Student: What are the two sequences?

Tutor: The target is a DUF2642 domain-containing protein from an unclassified Geomicrobium, possibly just one domain of it: MTINVNNINSTSLYQLLASLINENVQITTQFGIVIGAVLEVNSDYVVIQETDGALAFVRFTKIEVITDVIE

The starting binder is a nanobody, numbered sequentially along its chain: QVQLVESGGGLVQAGGSLRLSCAASGFTSLILSMGWYRQAPGKEREFVAAIKWFSGRTYYADSVKGRFTISRDNAKNTVYLQMNSLKPEDTAVYYCAVSIGPGVLYESDYDYWGQGTQVTVSS

Predicted complex (target, then binder):
């Protein structure tokens, strides 16, 4: 399932990402794609743990698309 | 206006099957989870199954694992409960519920509730 972030407000984005804590997502940004588990959700950014253990800090304003990762 | 329309309940003999449906409409917020609860006479309402809407991850009460399957149709905003190998103990009113928040496992996570559909399993 895919959500275009330009079609939702920041409250809905926060609630969606909070509902996905410990689940894998693909986040499309202006600078590329981040894939990993949602570790932490703050008021204006999300922390993604990539498969190698690296942490990606992604500001809500940079997110364009969120896609589920089917395992 | 928010609506949850449950269907598929009825009378069935033990060992039989039923499929419940719940169609959601009128939501202006993202639906984040849908679930099923049941309440037998003289008992508290109990969790049966839930599905996270975006990821499709499923959760089941121990008493129904292996017998019940929750599924979704995102295009129709509809959740299903396929109930197989039904037992008299499954007799209850089954409620559909929707969460627009992040939780999935607790009754308090669900913001909207259907009117319920009766399932009766005869021995």
């Amino acid at each position: 399932m895919t959500i275009n972030v330009n079609n939702i407000n920041s409250t809905s984005l926060y609630q969606l990402l909070a509902s996905l804590i410990n689940e894998n997502v693909q986040i499309t940004t202006q600078f590329g794609i981040v894939i990993g588990a949602v570790l932490e959700v703050n008021s204006d950014y999300v922390v993604i743990q990539e498969t190698d253990g690296a942490l990606a800090f992604v500001r809500f304003t940079k997110i364009e698309v969120i896609t589920d990762v089917i395992e | 206006q928010v609506q949850l329309v449950e269907s598929g309940g009825g009378l069935v003999q033990a060992g039989g099957s039923l499929r419940l449906s719940c169609a959601a409409s009128g939501f202006t917020s993202l639906i984040l989870s849908m679930g099923w609860y049941r309440q037998a006479p003289g008992k508290e309402r109990e969790f049966v199954a839930a599905i996270k809407w975006f990821s499709g991850r499923t959760y089941y009460a121990d008493s129904v694992k292996g017998r019940f399957t929750i599924s979704r149709d995102n295009a129709k905003n509809t959740v299903y409960l396929q109930m197989n190998s039904l037992k008299p103990e499954d007799t209850a009113v089954y409620y559909c519920a929707v969460s627009i928040g992040p939780g999935v496992l607790y009754e308090s996570d669900y913001d909207y509730w259907g009117q319920g559909t009766q399932v009766t399993v005869s021995s």

Student: Where does it sit?

Tutor: Its CDR loops meet a helical stretch of the target, S12 to L20, and nearby strand and loop residues, including M1, I3, E23 and I66 to D68. All structures and binding outcomes here are computed, with no experiment behind them.

Student: Would the first mutation, F54M in CDR2, compromise the binder's hold?

Tutor: Yes, the hold is predicted to weaken. F54 lies against the target's M1, T2, I3, L16, L20, I66, T67 and D68, a largely hydrophobic pocket. Methionine gives no reliable pose, perhaps because a flexible chain fills that space less well than a flat ring. We keep the starting design.

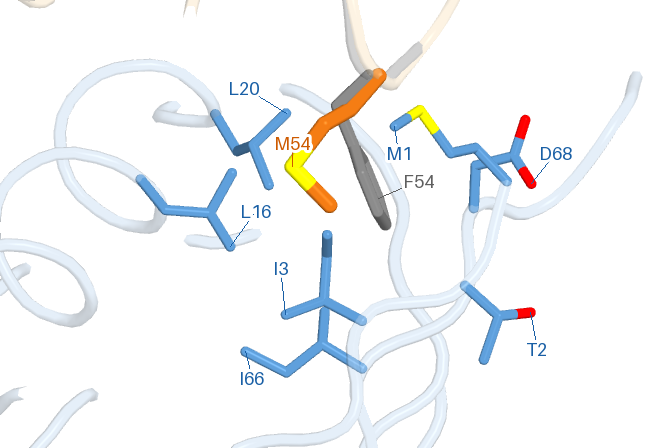
F54M laid onto the earlier pose near target I3, L16 and L20, with the old side chain gray, the new one orange and target residues blue. Here and below, any dashes link polar atoms that lie close in one sampled model; the discussion ignores those that don't recur across predictions.

Student: Does F54W with S55R gain or lose affinity?

Tutor: It loses predicted affinity and is dropped. Both CDR2 side chains grow, replacing the phenyl ring and the serine that hydrogen-bonds to the target's E23. The pose becomes uncertain, and I can't separate the two effects.

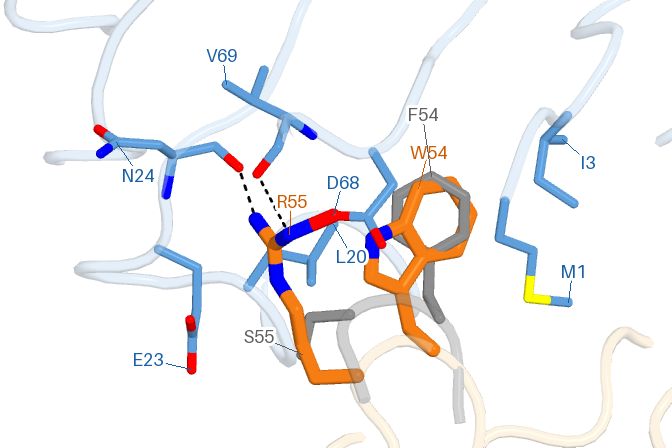
F54W and S55R with target I3, L20, E23 and D68.

Student: And K52R, in the same loop: a loss or a gain?

Tutor: A predicted loss, so K52 stays. The lysine forms a salt bridge with the target's E23 and a hydrogen bond to the backbone of S19. Arginine keeps the charge but yields no dependable pose, so its broader tip may fit poorly.

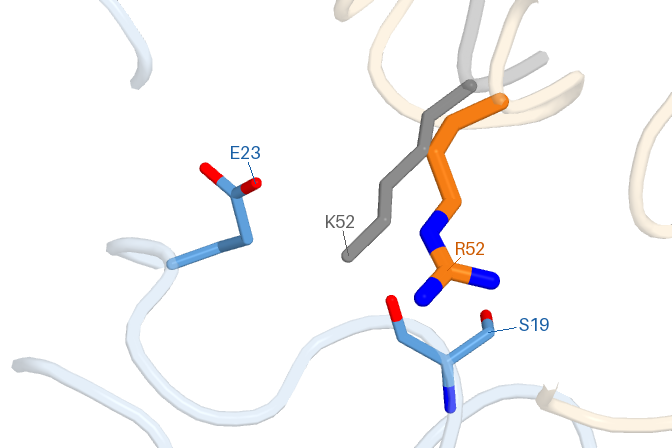
K52R with target S19 and E23.

Student: Would switching to F54M plus S55K improve our binder?

Tutor: No, it is a predicted setback, again without a trustworthy pose. F54M does similar harm alone, so this says little about lysine at 55. The starting design remains.

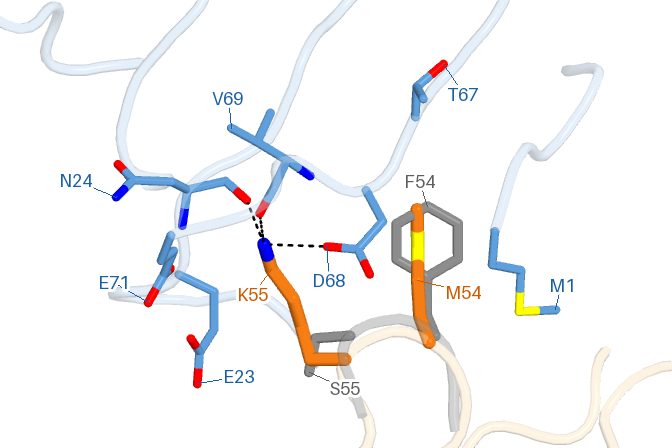
F54M and S55K with target M1, E23, N24 and D68.

Student: Where does P102A, in CDR3, land against the best design so far?

Tutor: About on par in the predictions, and it isn't adopted. Alanine rests on the target's A18 and S19 as proline does. Unlike proline it has a backbone NH, and its backbone now hydrogen-bonds to Q15, without evident benefit.

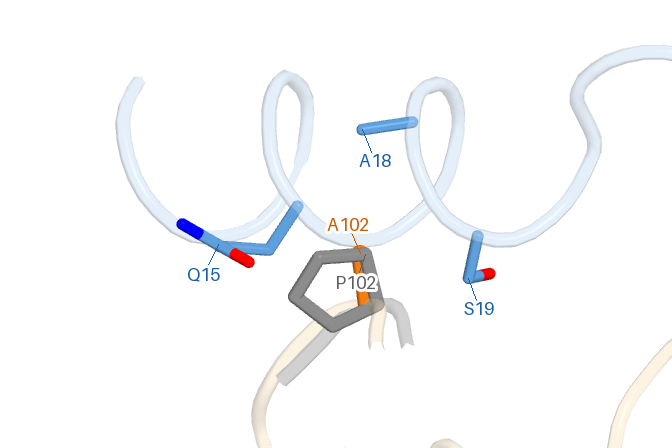
P102A with target Q15, A18 and S19.

Student: Would S55K alone loosen the hold?

Tutor: Unlikely; the modelled hold tightens greatly. Serine's hydrogen bond to the target's E23 gives way to a lysine that bonds to the N24 backbone and lies along D68, forming a salt bridge with it. That reach and charge probably outweigh losing the binder's K52 bridge to E23 and F54 contact with T2. This becomes the best design so far.

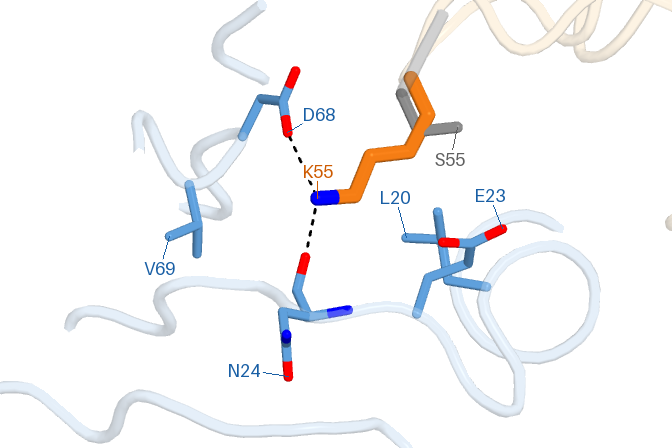
S55K with target E23, N24 and D68.

Student: Tell me whether L30A with F54L gains or loses affinity.

Tutor: It loses a great deal of predicted affinity and is discarded. L30, in CDR1, covers the target's I8, S12 and L16, while F54 fills the pocket. Shrinking both leaves no credible pose, plausibly through lost hydrophobic packing, though either could be responsible.

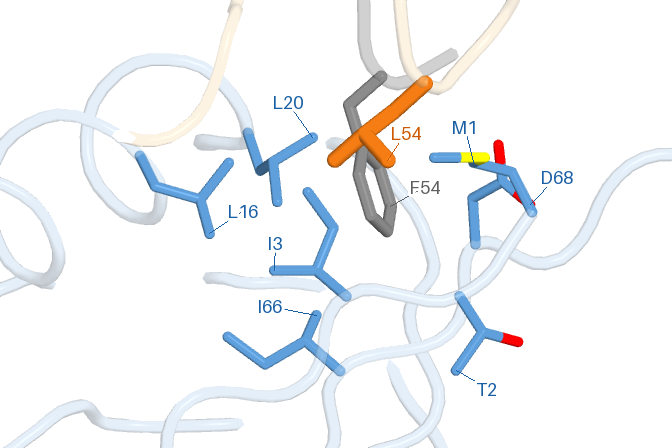
F54L, one of the two mutations, with target I3, L16, L20 and I66.

Student: Does F54V lose or gain against the best design so far?

Tutor: It loses heavily in the predictions, with no settled pose. Valine is hydrophobic but short and branched, so it probably can't span the pocket from the target's I3 to L20. F54 stays.

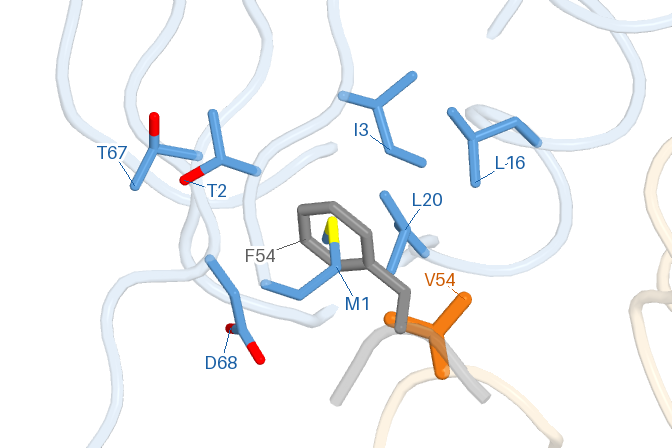
F54V with target I3, L16 and L20.

Student: Would F54S be an improvement?

Tutor: No, a large predicted setback, and we leave it. The model cannot place the binder with confidence. A small polar serine would presumably leave the pocket's hydrocarbon surfaces uncovered.

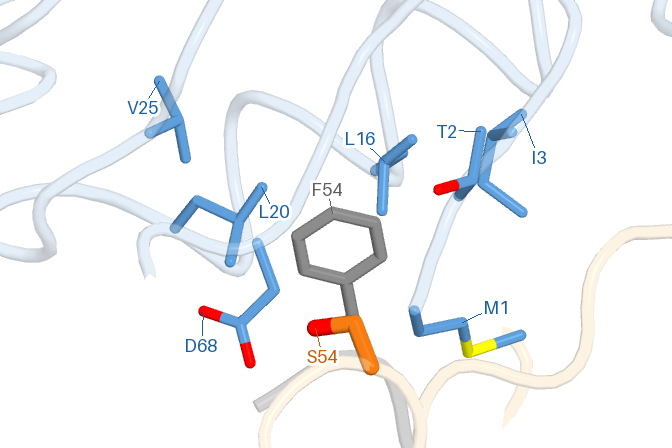
F54S laid onto the earlier pose near target I3, L16 and L20.

Student: Where does F54W with I100T land?

Tutor: Below the best design so far in predicted binding, so neither is kept. Tryptophan retains phenylalanine's contacts and adds the target's T2, while the binder's K55 gains contact with E23. Position 100, in CDR3, only grazes Q15 with either side chain. These contacts don't explain the decline, and neither mutation is isolated.

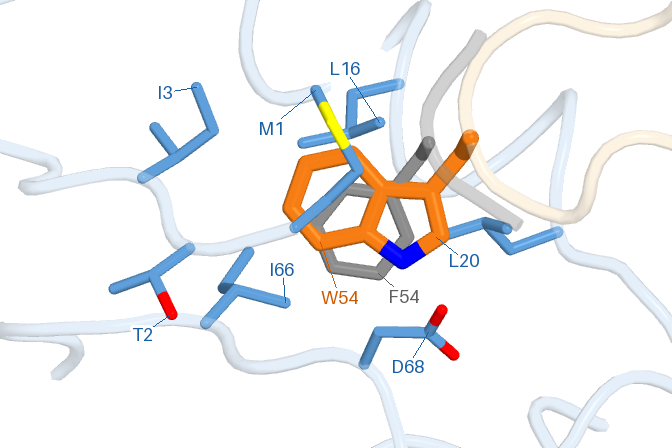
F54W, one of the two mutations, with target M1, T2, I3 and L20.

Student: Would F54Y compromise the hold?

Tutor: Yes, severely, according to the prediction, so F54 remains. Tyrosine adds just a hydroxyl, yet no reliable pose emerges. The pocket may offer that polar tip no suitable partner.

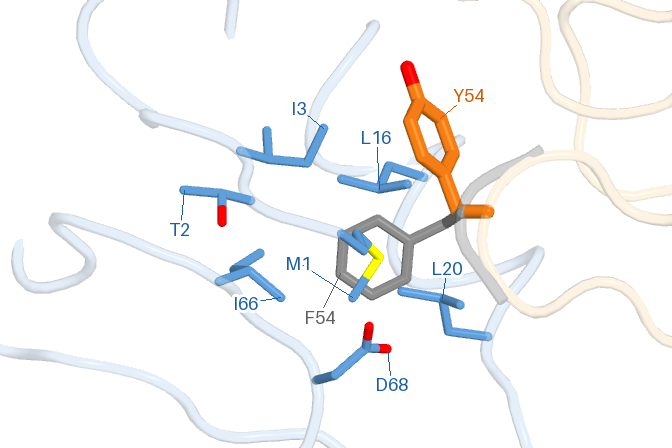
F54Y with target I3, L16, L20 and I66.

Student: Does S29N with Y106S gain or lose affinity?

Tutor: It gains predicted affinity, and both mutations carry forward. In CDR1, S29 only brushes the target's S12, whereas asparagine's longer amide hydrogen-bonds to N9. The binder's L30 also gains a backbone hydrogen bond to S12. Position 106, in CDR3, makes no lasting target contact either way. The new bonds suggest an explanation, but the pair shares the credit.

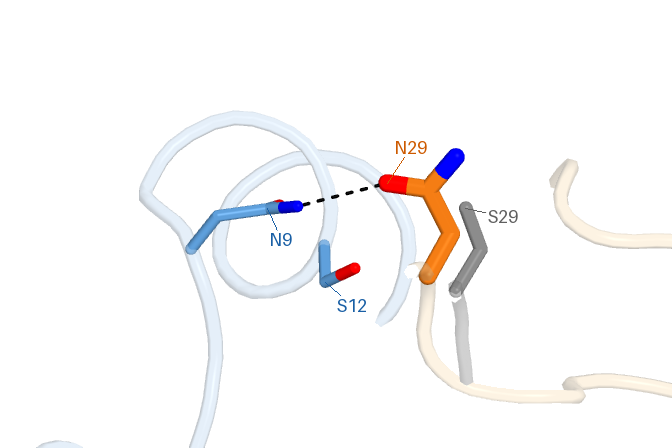
S29N, one of the two mutations, with target N9 and S12.

Student: Is L32N, in CDR1, a loss or a gain?

Tutor: A large predicted loss, so L32 stays. Leucine packs against the target's Q15 and L16; asparagine only skims those and S19. The binder's L30 now leans on S12, but the hydrogen bonds to N9 and S12 vanish, as does K55's contact with L20. The leucine seems to brace the loop against the helix.

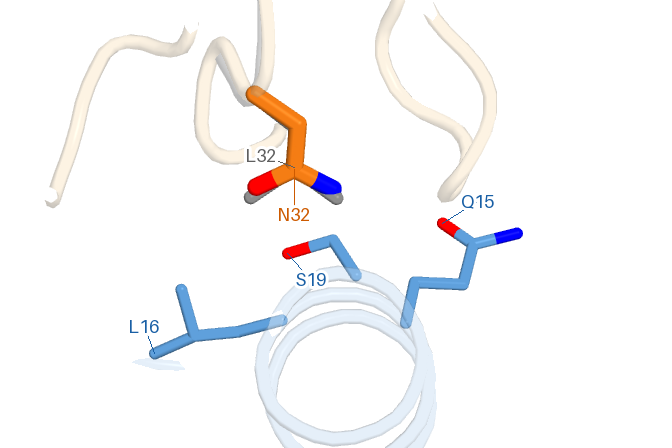
L32N with target Q15, L16 and S19.

Student: Would swapping in F54G and K55E help?

Tutor: No, it is a major predicted setback, with no convincing pose, and is rejected. Glycine removes the ring, and glutamate puts a negative charge near the target's acidic D68 and E23. Either could do the damage.

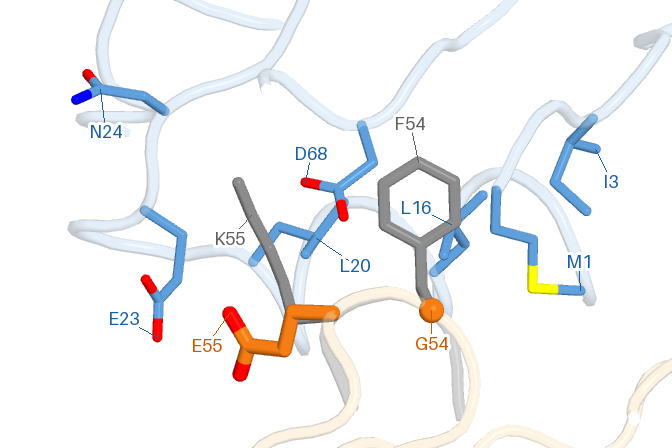
F54G and K55E laid onto the earlier pose near target L16, L20, E23 and D68.

Student: Where does I31V with K55S land?

Tutor: Far below the best design so far in the predictions, so we keep neither. Position 31, in CDR1, has no stable target contact before or after. Serine gives up lysine's links to the target's L20, N24 and D68 and bonds to E23 again. The binder's K52 regains its E23 bridge and F54 its T2 contact, but CDR1 loses its hydrogen bonds to N9 and S12 and its contact with I3. Given the round with S55K alone, losing lysine is the likelier cause.

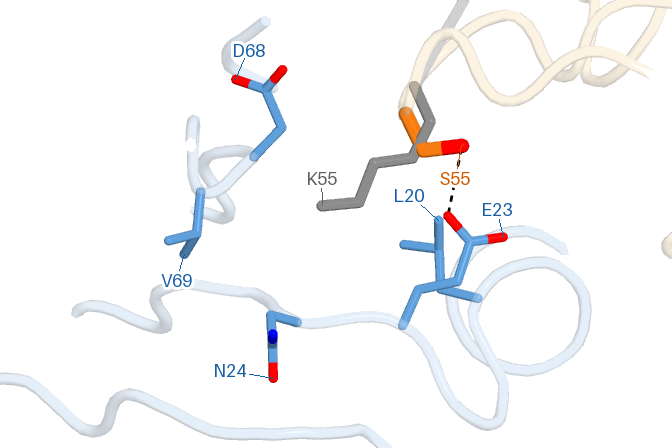
K55S, one of the two mutations, with target E23, N24 and D68.

Student: Would L32N with P102N weaken the hold?

Tutor: Yes, the predicted hold weakens sharply, and the pair is dropped. N102 still rests on the target's A18 and S19, but N32 again hardly reaches the helix, and the N9 hydrogen bond and L20 contact of the binder's N29 and K55 disappear. L32N alone is very damaging, so P102N's own effect is unclear.

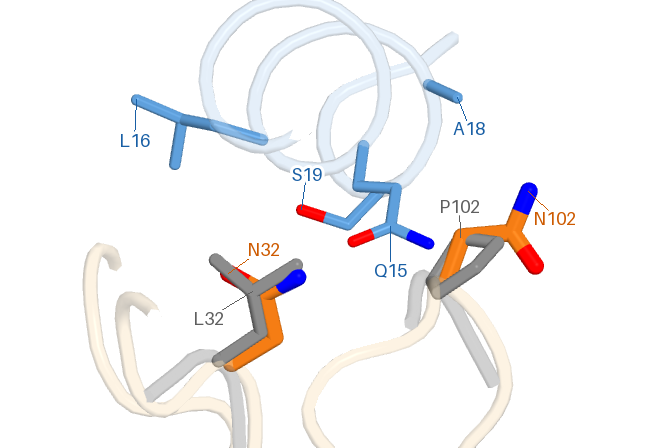
L32N and P102N with target Q15, L16, A18 and S19.

Student: Does W53I, in CDR2, gain or lose affinity?

Tutor: It gains predicted affinity and is kept. Both side chains lie against the target's M1, and the binder's K52 loses its hydrogen bond to the S19 backbone. A compact hydrophobic group may sit more easily here, but the contacts don't account for the gain.

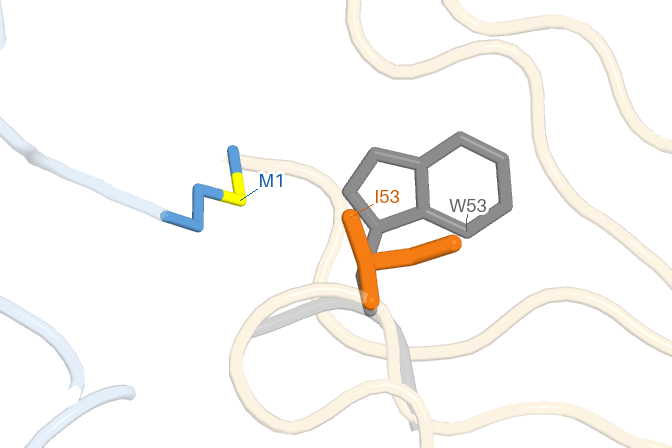
W53I with target M1.

Student: Which design is best overall?

Tutor: The one carrying S29N, W53I, S55K and Y106S, predicted to bind far better than the start, with a confidently modelled interface: QVQLVESGGGLVQAGGSLRLSCAASGFTNLILSMGWYRQAPGKEREFVAAIKIFKGRTYYADSVKGRFTISRDNAKNTVYLQMNSLKPEDTAVYYCAVSIGPGVLSESDYDYWGQGTQVTVSS

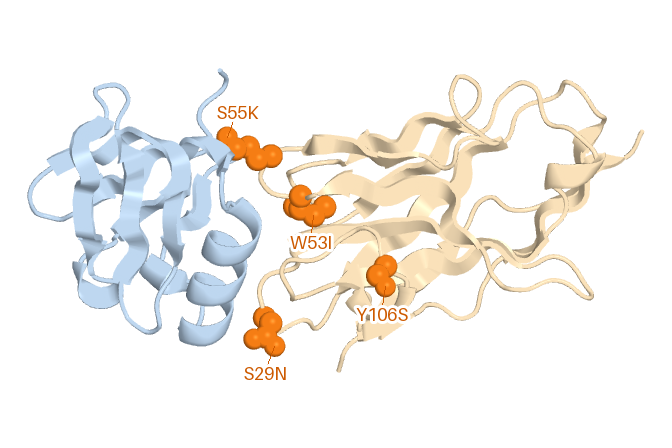
The final complex, target pale blue and binder pale orange, with side chains that differ from the start as orange spheres.

Student: So what does this target want from a binder?

Tutor: The predictions favor phenylalanine at binder position 54, in the pocket around the target's I3, L16, L20 and I66. Beside it they favor lysine at 55, pairing with D68 and bonding to the N24 and V69 backbones, while the binder's R57 pairs with E23.

Along the helix they favor leucine at 32, against Q15 and L16. The binder's L30 covers I3, I8 and L16, and N29 bonds to N9, though neither is tested alone. Isoleucine is preferred to tryptophan at 53, against M1, and proline or alanine serves at 102, over A18 and S19.

They argue against replacing F54, even with another aromatic, against serine and probably an acid at 55, and against asparagine at 32. Arginine at 52 also fares poorly, at least in the starting design.